A tyrosine at the end of a short helix, flanked in sequence by a leucine and an asparagine, marks the site on bacterial large ribosomal subunit protein uL23 that this antibody Fv faces. Every structure and binding outcome here is a prediction, with no affinity measurement behind it.

Target sequence: MKDPRQVLRTLLISEKSLASRAKNNDYVFEVDRNANKIDIKNAIEKLYNVKVEKVMTMNNPGKQRRMGRYRPGYTPEWKKAIVKLAKDQKIQEFENL

Starting antibody: VH: QVQLQQSGAELARPGASVKLSCKASGYTFTSYAMSWVKQRTGQGLEWIGENIIRTDNIYHNEKFRGKATLTADKSSSTAYVQLSSLTSEDSAVYFCARVASMGRADYWGQGTLVTVSA VL: DVLMTQTPLSLPVSLGDQASISCRSSQSLRKIVGHILLEWYLQKPGQSPKLLIYKASNRESGVPDRFSGSGSGTDFTLKISRVEAEDLGVYYCFQVMHLPNTFGGGTKLEIK

Folding the sequences together gives this model.
Amino acid sequence: MKDPRQVLRTLLISEKSLASRAKNNDYVFEVDRNANKIDIKNAIEKLYNVKVEKVMTMNNPGKQRRMGRYRPGYTPEWKKAIVKLAKDQKIQEFENL
Amino acid sequence: QVQLQQSGAELARPGASVKLSCKASGYTFTSYAMSWVKQRTGQGLEWIGENIIRTDNIYHNEKFRGKATLTADKSSSTAYVQLSSLTSEDSAVYFCARVASMGRADYWGQGTLVTVSA
Amino acid sequence: DVLMTQTPLSLPVSLGDQASISCRSSQSLRKIVGHILLEWYLQKPGQSPKLLIYKASNRESGVPDRFSGSGSGTDFTLKISRVEAEDLGVYYCFQVMHLPNTFGGGTKLEIK
Repeated sequence: MKDPRQVLRTLLISEKSLASRAKNNDYVFEVDRNANKIDIKNAIEKLYNVKVEKVMTMNNPGKQRRMGRYRPGYTPEWKKAIVKLAKDQKIQEFENL
Repeated sequence: QVQLQQSGAELARPGASVKLSCKASGYTFTSYAMSWVKQRTGQGLEWIGENIIRTDNIYHNEKFRGKATLTADKSSSTAYVQLSSLTSEDSAVYFCARVASMGRADYWGQGTLVTVSA
Repeated sequence: DVLMTQTPLSLPVSLGDQASISCRSSQSLRKIVGHILLEWYLQKPGQSPKLLIYKASNRESGVPDRFSGSGSGTDFTLKISRVEAEDLGVYYCFQVMHLPNTFGGGTKLEIK
């Protein structure tokens, strides 16, 4: 079992993610790119003592960034997870964001 | 008034097994994890593992894999650690601790002394 | 395993002194969802450990404000601004970032 504390990176907050949280009771994270849905479910359940209903993941490619006239660099690819909690459960730490 | 009431002291022979209990009250048992910590006399603290009560997932310190088995009974709000194949190295006080989100052990039991003597 | 090294091992003080206890991890304790998972506990003689600081710098409810935690990366510090008799005992840092979770070796705060 992958170490749950090595799975989660950051909570992603945007107008879109906050609207989705209110509508669908889901939370959006950046996660370790080698984590699978089971790893992510276990990590959320361990760290926040909640029950996860569903996990969806997507791989986001790195972004090409401009460096003036020089060769462009790339940001690393990363994995996004959308985590829906069981009904009537919330991650209280995030409800004031 | 959160309380973790641990079972009484144990005196055991080498090779035996003992099962220690930690009865929780004053909170919703499934909303927190339960960790176990070992302390040998005059020595520091050692993390044994953690039971995620809501999901029954167990996270072990590999040093204690096979030595310590963590279980829980949700209907009685009681967590357990079973220590097997006891040796003198297992003589210690064993604490349970309630774990809030992100690893915060906010309430501790009083500890259970285990003495293993030939 | 992440080794947590505390210094000093013993810290003799007079009441009213400032005390400073250091904890160094063998690996960086990176932020997880904005938090550094480093904790401080006090164990008084014959008692269970008591949580003082979590997330490196947050005081647990009921802990006097003379206790403060700081640090990042590999270096962490617990400070006590004015030591009182009730503060005597053994202090442990504890990392909950990496499995297995590991305690420091302890720092005994005692009267000089």

Residues are numbered sequentially along each chain, not by an antibody scheme. The tyrosine is the target's Tyr48. At the start, CDR-H3 lies against it and Leu47, CDR-H2 covers the target from Glu45 to Lys51, and CDR-L1 and CDR-L3 meet the target's N-terminal segment. Each candidate is made from the running best and compared with it.

The first candidate, heavy-chain R54S+Y59M, is predicted to impair binding. In CDR-H2, Arg54 hydrogen-bonds to the backbone of target Asn49 and rests on Val50 and Lys51, while Tyr59 lies against target Met1, Pro4 and Lys46. Serine has much less reach, and methionine lacks the flat ring. The candidate cannot be placed reliably on the target, and either substitution could be responsible.

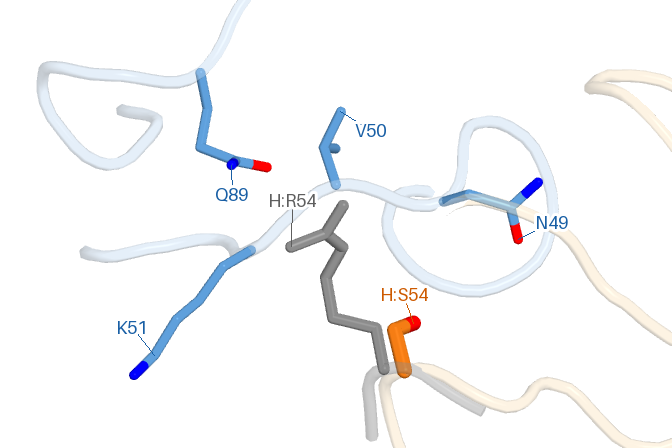
Heavy-chain R54S near target Asn49, Val50 and Lys51, with the old side chain gray, the new one orange and target residues blue. Only one of the repeated predictions is pictured each time, with dashes for its possible hydrogen bonds; only those that persist from model to model count as bonds in the text.

With heavy-chain M102I plus light-chain I32D, the antibody is far less likely to bind, by the model. Heavy-chain Met102 touches target Leu47 and Tyr48 and shares a backbone hydrogen bond with Leu47; light-chain Ile32 sits on target Arg5 and Leu8. No trustworthy complex emerges. Branching near the backbone at 102 or a charge beside the target's leucine might each be costly.

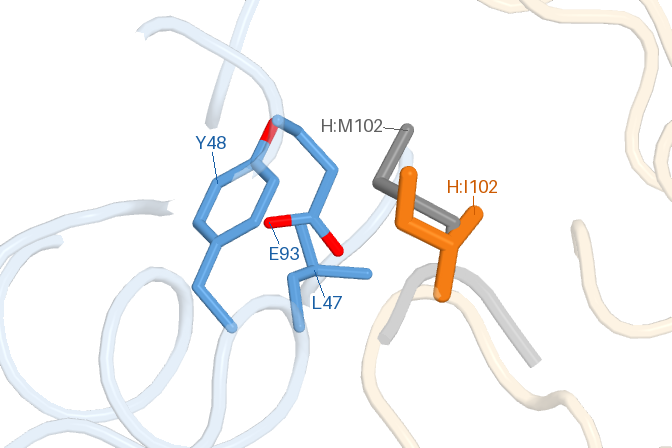
Heavy-chain M102I with target Leu47, Tyr48 and Glu93.

Light-chain R30Y leaves predicted binding about the same. Arg30 in CDR-L1 puts a positive charge near target Arg9, whereas the tyrosine only grazes target Gln6. Removing like charges from each other's vicinity sounds helpful, but this pair probably matters little. The substitution is not kept.

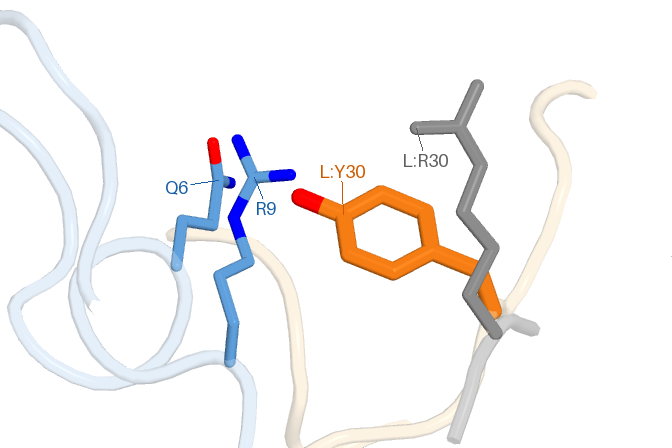
Light-chain R30Y with target Gln6 and Arg9.

Heavy-chain Y59W makes no appreciable difference to modelled binding. Tryptophan preserves the tyrosine's contacts with target Met1, Pro4 and Lys46 and also reaches Asn42. Either ring appears to suit this surface, and the extra contact brings no evident benefit, so Tyr59 stays.

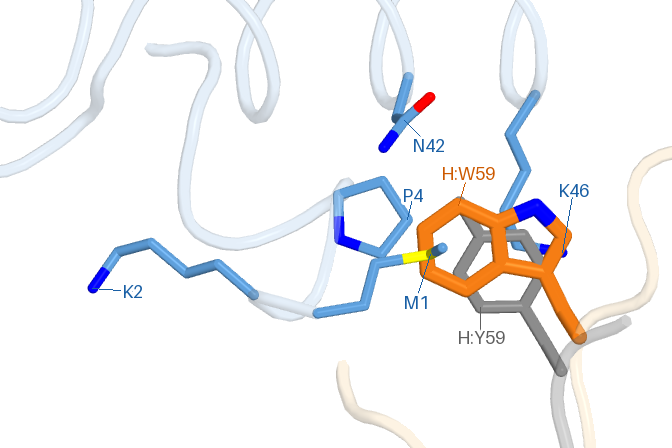
Heavy-chain Y59W with target Met1, Pro4, Asn42 and Lys46.

Heavy-chain S101W brings a large predicted loss. Ser101 in CDR-H3 nestles against target Tyr48 and hydrogen-bonds to Glu93. With tryptophan, the position of the antibody becomes uncertain. A plausible reading is that the loop approaches the target too closely to accommodate a large ring here.

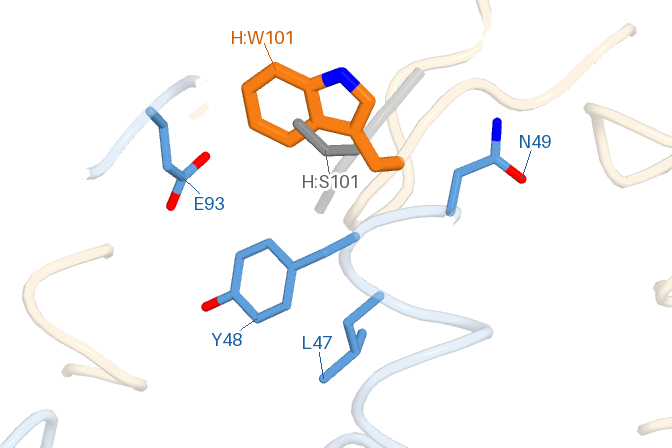
Heavy-chain S101W with target Leu47, Tyr48, Asn49 and Glu93.

Heavy-chain S101I is predicted to diminish binding sharply. Again there is no dependable pose. Isoleucine is smaller than tryptophan but branches right beside the backbone, and it cannot make serine's hydrogen bond to target Glu93. Crowding near target Tyr48 could explain both results.

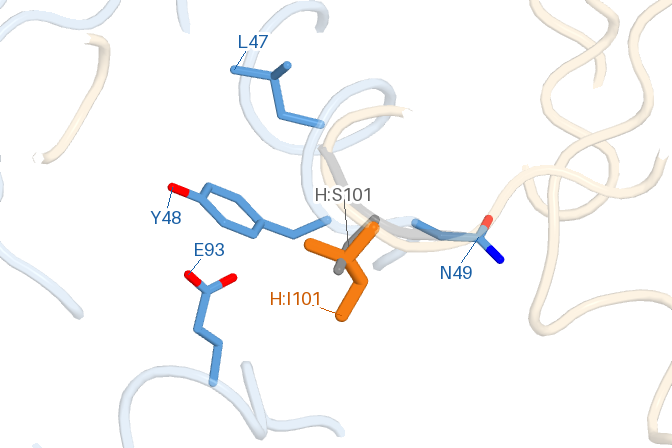
Heavy-chain S101I with target Leu47, Tyr48, Asn49 and Glu93.

Light-chain V33W is predicted to impair binding severely. Val33 in CDR-L1 fits against target Leu8 and Phe94 while its backbone hydrogen-bonds to that of Arg9. The tryptophan version has no convincing placement. Backbone pairing demands a close approach, which so bulky a side chain may prevent even among hydrophobic neighbors.

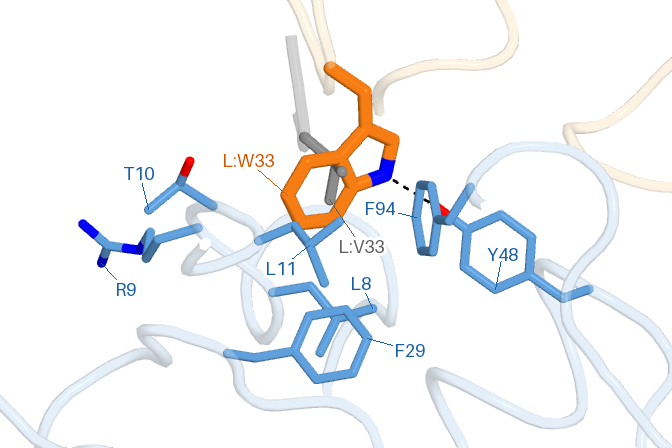
Light-chain V33W with target Leu8, Arg9, Leu11, Phe29 and Phe94.

Combining heavy-chain T55I with light-chain I32T gives a predicted loss. Heavy-chain Thr55 touches target Glu45, and isoleucine takes away a hydroxyl near that acid. In the light chain the exchange runs the other way, shrinking the nonpolar surface offered to target Arg5 and Leu8. The complex is too uncertain to show which matters.

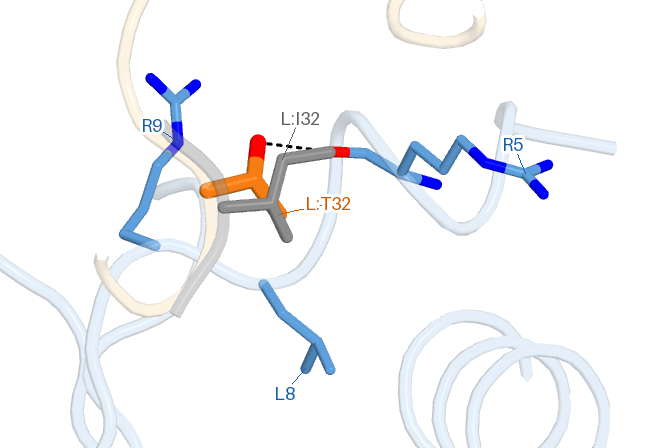
Light-chain I32T with target Arg5, Leu8 and Arg9.

Heavy-chain R54L+N57K is predicted to improve binding. Leu54 gives up arginine's hydrogen bond to target Asn49 but still covers Val50 and Lys51. Lys57 rests on target Met1, where asparagine only brushed Met1 and Asn42. Leucine may suit a valine and the hydrocarbon stem of a lysine without bringing another positive charge, though the contribution of each substitution is unknown. This becomes the running best.

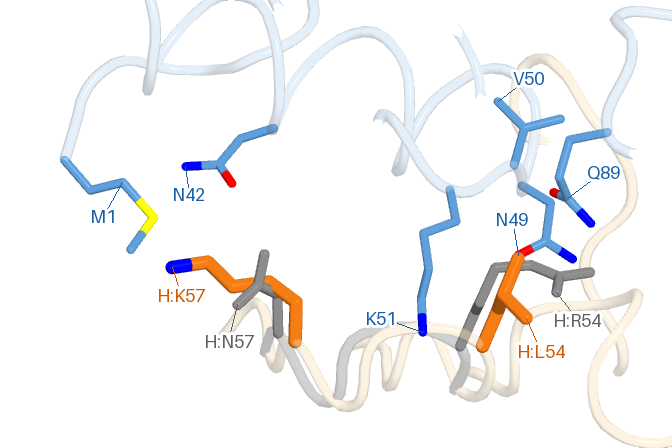
Heavy-chain R54L+N57K with target Met1, Asn42, Asn49, Val50 and Lys51.

Light-chain L99N makes the antibody more likely to bind, by the model. This CDR-L3 position keeps its backbone hydrogen bond to target Asp3 but loses leucine's packing there. Heavy-chain Tyr59 also leaves target Met1, and light-chain Arg30 leaves Arg9. The contacts do not explain the result, although a polar amide may be more comfortable beside an aspartate. Asn99 is carried forward.

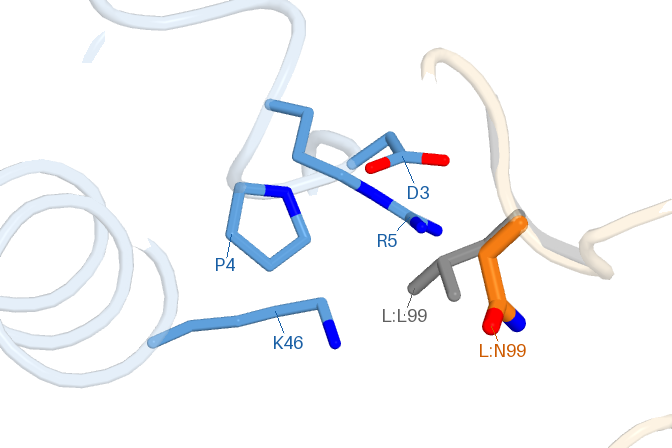
Light-chain L99N with target Asp3, Pro4, Arg5 and Lys46.

Heavy-chain K57Y+M102W produces a steep predicted loss. Lys57, by now against target Asn42, gives way to a tyrosine with no stable contact. Trp102 retains methionine's interactions with target Leu47 and Tyr48 and hydrogen-bonds to Glu93, as does light-chain His35. Meanwhile heavy-chain Ser101 loses its bond to Glu93, and light-chain Met97 its backbone bond to target Gln6. Good local contacts evidently need not mean a better interface, and the loss cannot be assigned to either substitution.

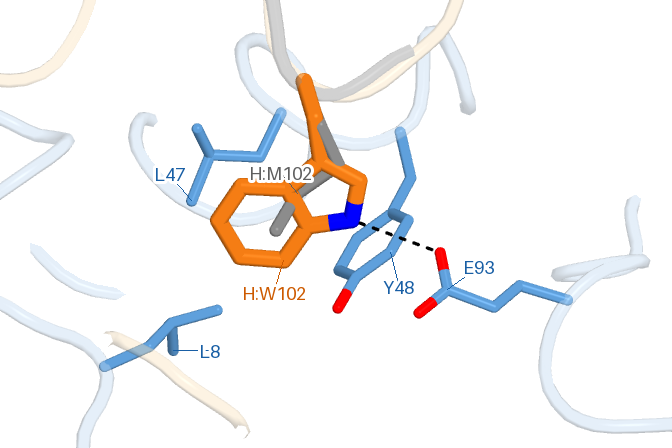
Heavy-chain M102W with target Leu8, Leu47, Tyr48 and Glu93.

Heavy-chain Y59P plus light-chain L37R is predicted to diminish binding greatly. Proline removes the aromatic ring from target Pro4 and Lys46 and constrains the backbone. Light-chain Leu37, which only skims target Leu47, becomes a long, charged residue facing a target rich in positive charges. Either might account for the lack of a reliable pose.

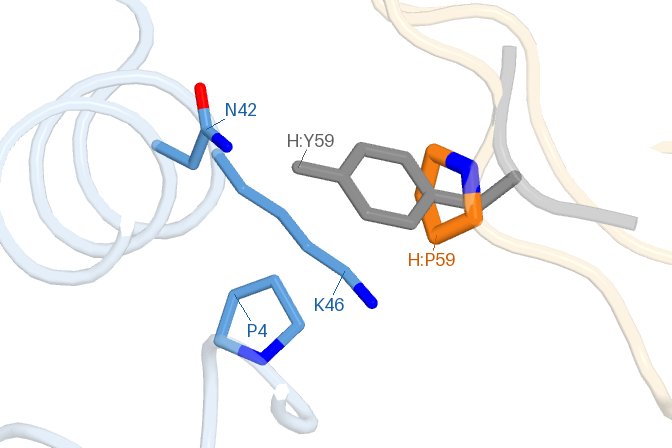
Heavy-chain Y59P with target Pro4, Asn42 and Lys46.

For heavy-chain I52Y+M102Y, the result is a predicted gain. Tyr52 keeps isoleucine's contact with target Lys46 and extends to Asn49. Tyr102 preserves the backbone bond to target Leu47 and the packing on Leu47 and Tyr48, then adds contact with Glu93 and hydrogen bonds to both Tyr48 and Glu93. A ring tipped with a hydroxyl seems well matched to this partly oily, partly polar patch, although the two tyrosines are not tested separately.

Light-chain Ile32 also gains contact with target Gln6. The pair is kept despite the loss of the salt bridge from heavy-chain Glu50 to target Lys46, the bond from heavy-chain Ser101 to Glu93, and the contact of light-chain Val33 with Phe94.

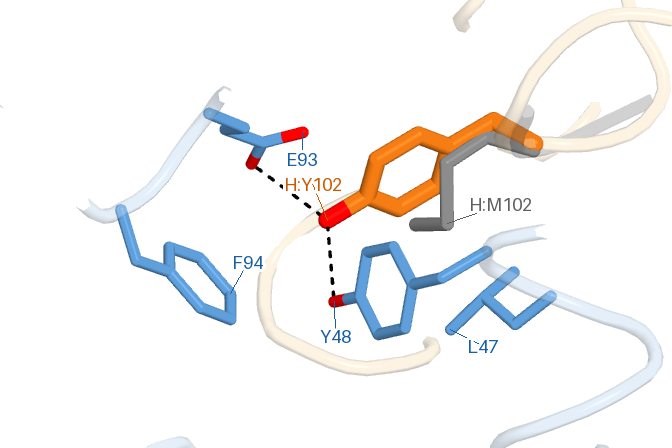
Heavy-chain M102Y with target Leu47, Tyr48, Glu93 and Phe94.

Heavy-chain S101P together with light-chain M97Y is predicted to boost binding. Pro101 lies against target Tyr48 as serine did, and serine's bond to Glu93 is already gone. Proline is compact and may steady the loop, which fits the idea that tryptophan and isoleucine crowd this spot. Light-chain Tyr97 keeps the backbone bond to target Gln6 and adds packing on it, while nearby Asn99 now bonds to the backbone of target Met1 and touches Asp3. Either substitution could drive the gain, and both join the running best.

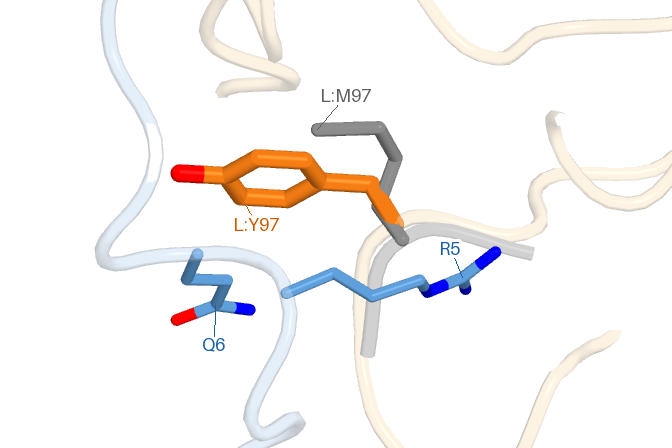
Light-chain M97Y with target Arg5 and Gln6.

Heavy-chain Y102A plus light-chain I32T leaves the antibody much less likely to bind, by the model. Ala102 keeps only the backbone bond to target Leu47. Light-chain Thr32 trades packing on target Arg5, Gln6 and Leu47 for a hydrogen bond to the Arg5 backbone, and light-chain Asn99 loses its bond to Met1. Heavy-chain Tyr52 gains a bond to the backbone of target Lys46, and light-chain Val33 reaches Leu11 and Phe29, but these do not compensate. Lost packing at one or both substituted positions is the likeliest cause.

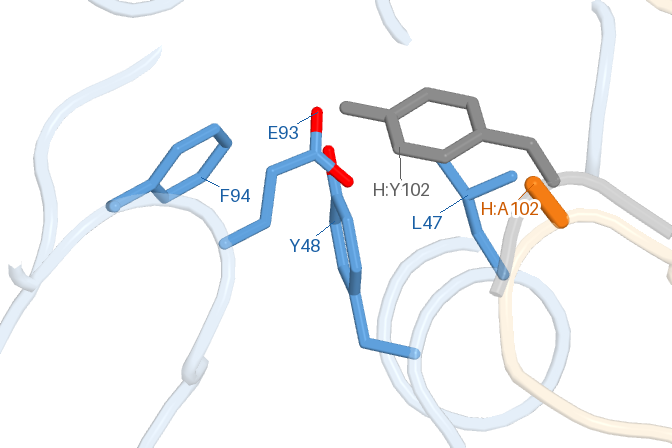
Heavy-chain Y102A with target Leu47, Tyr48, Glu93 and Phe94.

The best design overall carries heavy-chain I52Y+R54L+N57K+S101P+M102Y and light-chain M97Y+L99N. It is far more likely to bind than the starting antibody, by the model, and its interface is predicted with confidence.

Final antibody: VH: QVQLQQSGAELARPGASVKLSCKASGYTFTSYAMSWVKQRTGQGLEWIGENYILTDKIYHNEKFRGKATLTADKSSSTAYVQLSSLTSEDSAVYFCARVAPYGRADYWGQGTLVTVSA VL: DVLMTQTPLSLPVSLGDQASISCRSSQSLRKIVGHILLEWYLQKPGQSPKLLIYKASNRESGVPDRFSGSGSGTDFTLKISRVEAEDLGVYYCFQVYHNPNTFGGGTKLEIK

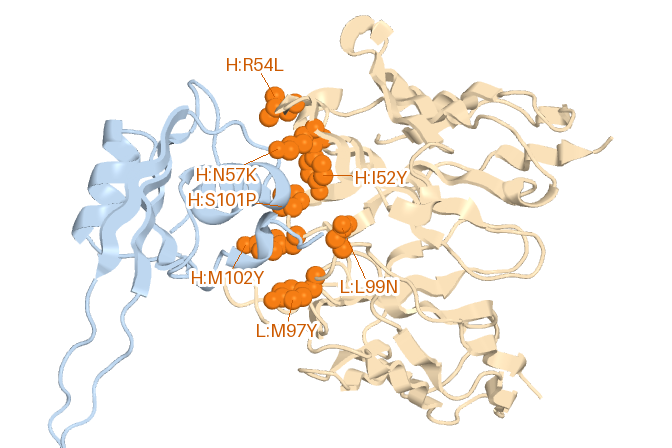
The whole final complex, with the target pale blue, the antibody pale orange and side chains that differ from the start as orange spheres.

The predictions favor a close fit around target Leu47, Tyr48 and Glu93, with a compact residue at heavy-chain 101 and a tyrosine at 102 that both packs and hydrogen-bonds. In CDR-H2 they favor aromatic rings at 52 and 59 against target Lys46, and leucine at 54 over Val50 and Lys51. Along the target's N-terminal segment, they favor keeping the backbone hydrogen bonds of light-chain 33, 96 and 97, with isoleucine at 32, valine at 33, tyrosine at 97 and a polar asparagine at 99.

The clearest things to avoid are tryptophan or isoleucine at heavy-chain 101 and tryptophan at light-chain 33. Polar residues at light-chain 32, nonaromatic ones at heavy-chain 59, and isoleucine, tryptophan or alanine at heavy-chain 102 also accompany predicted losses, though always alongside a second substitution.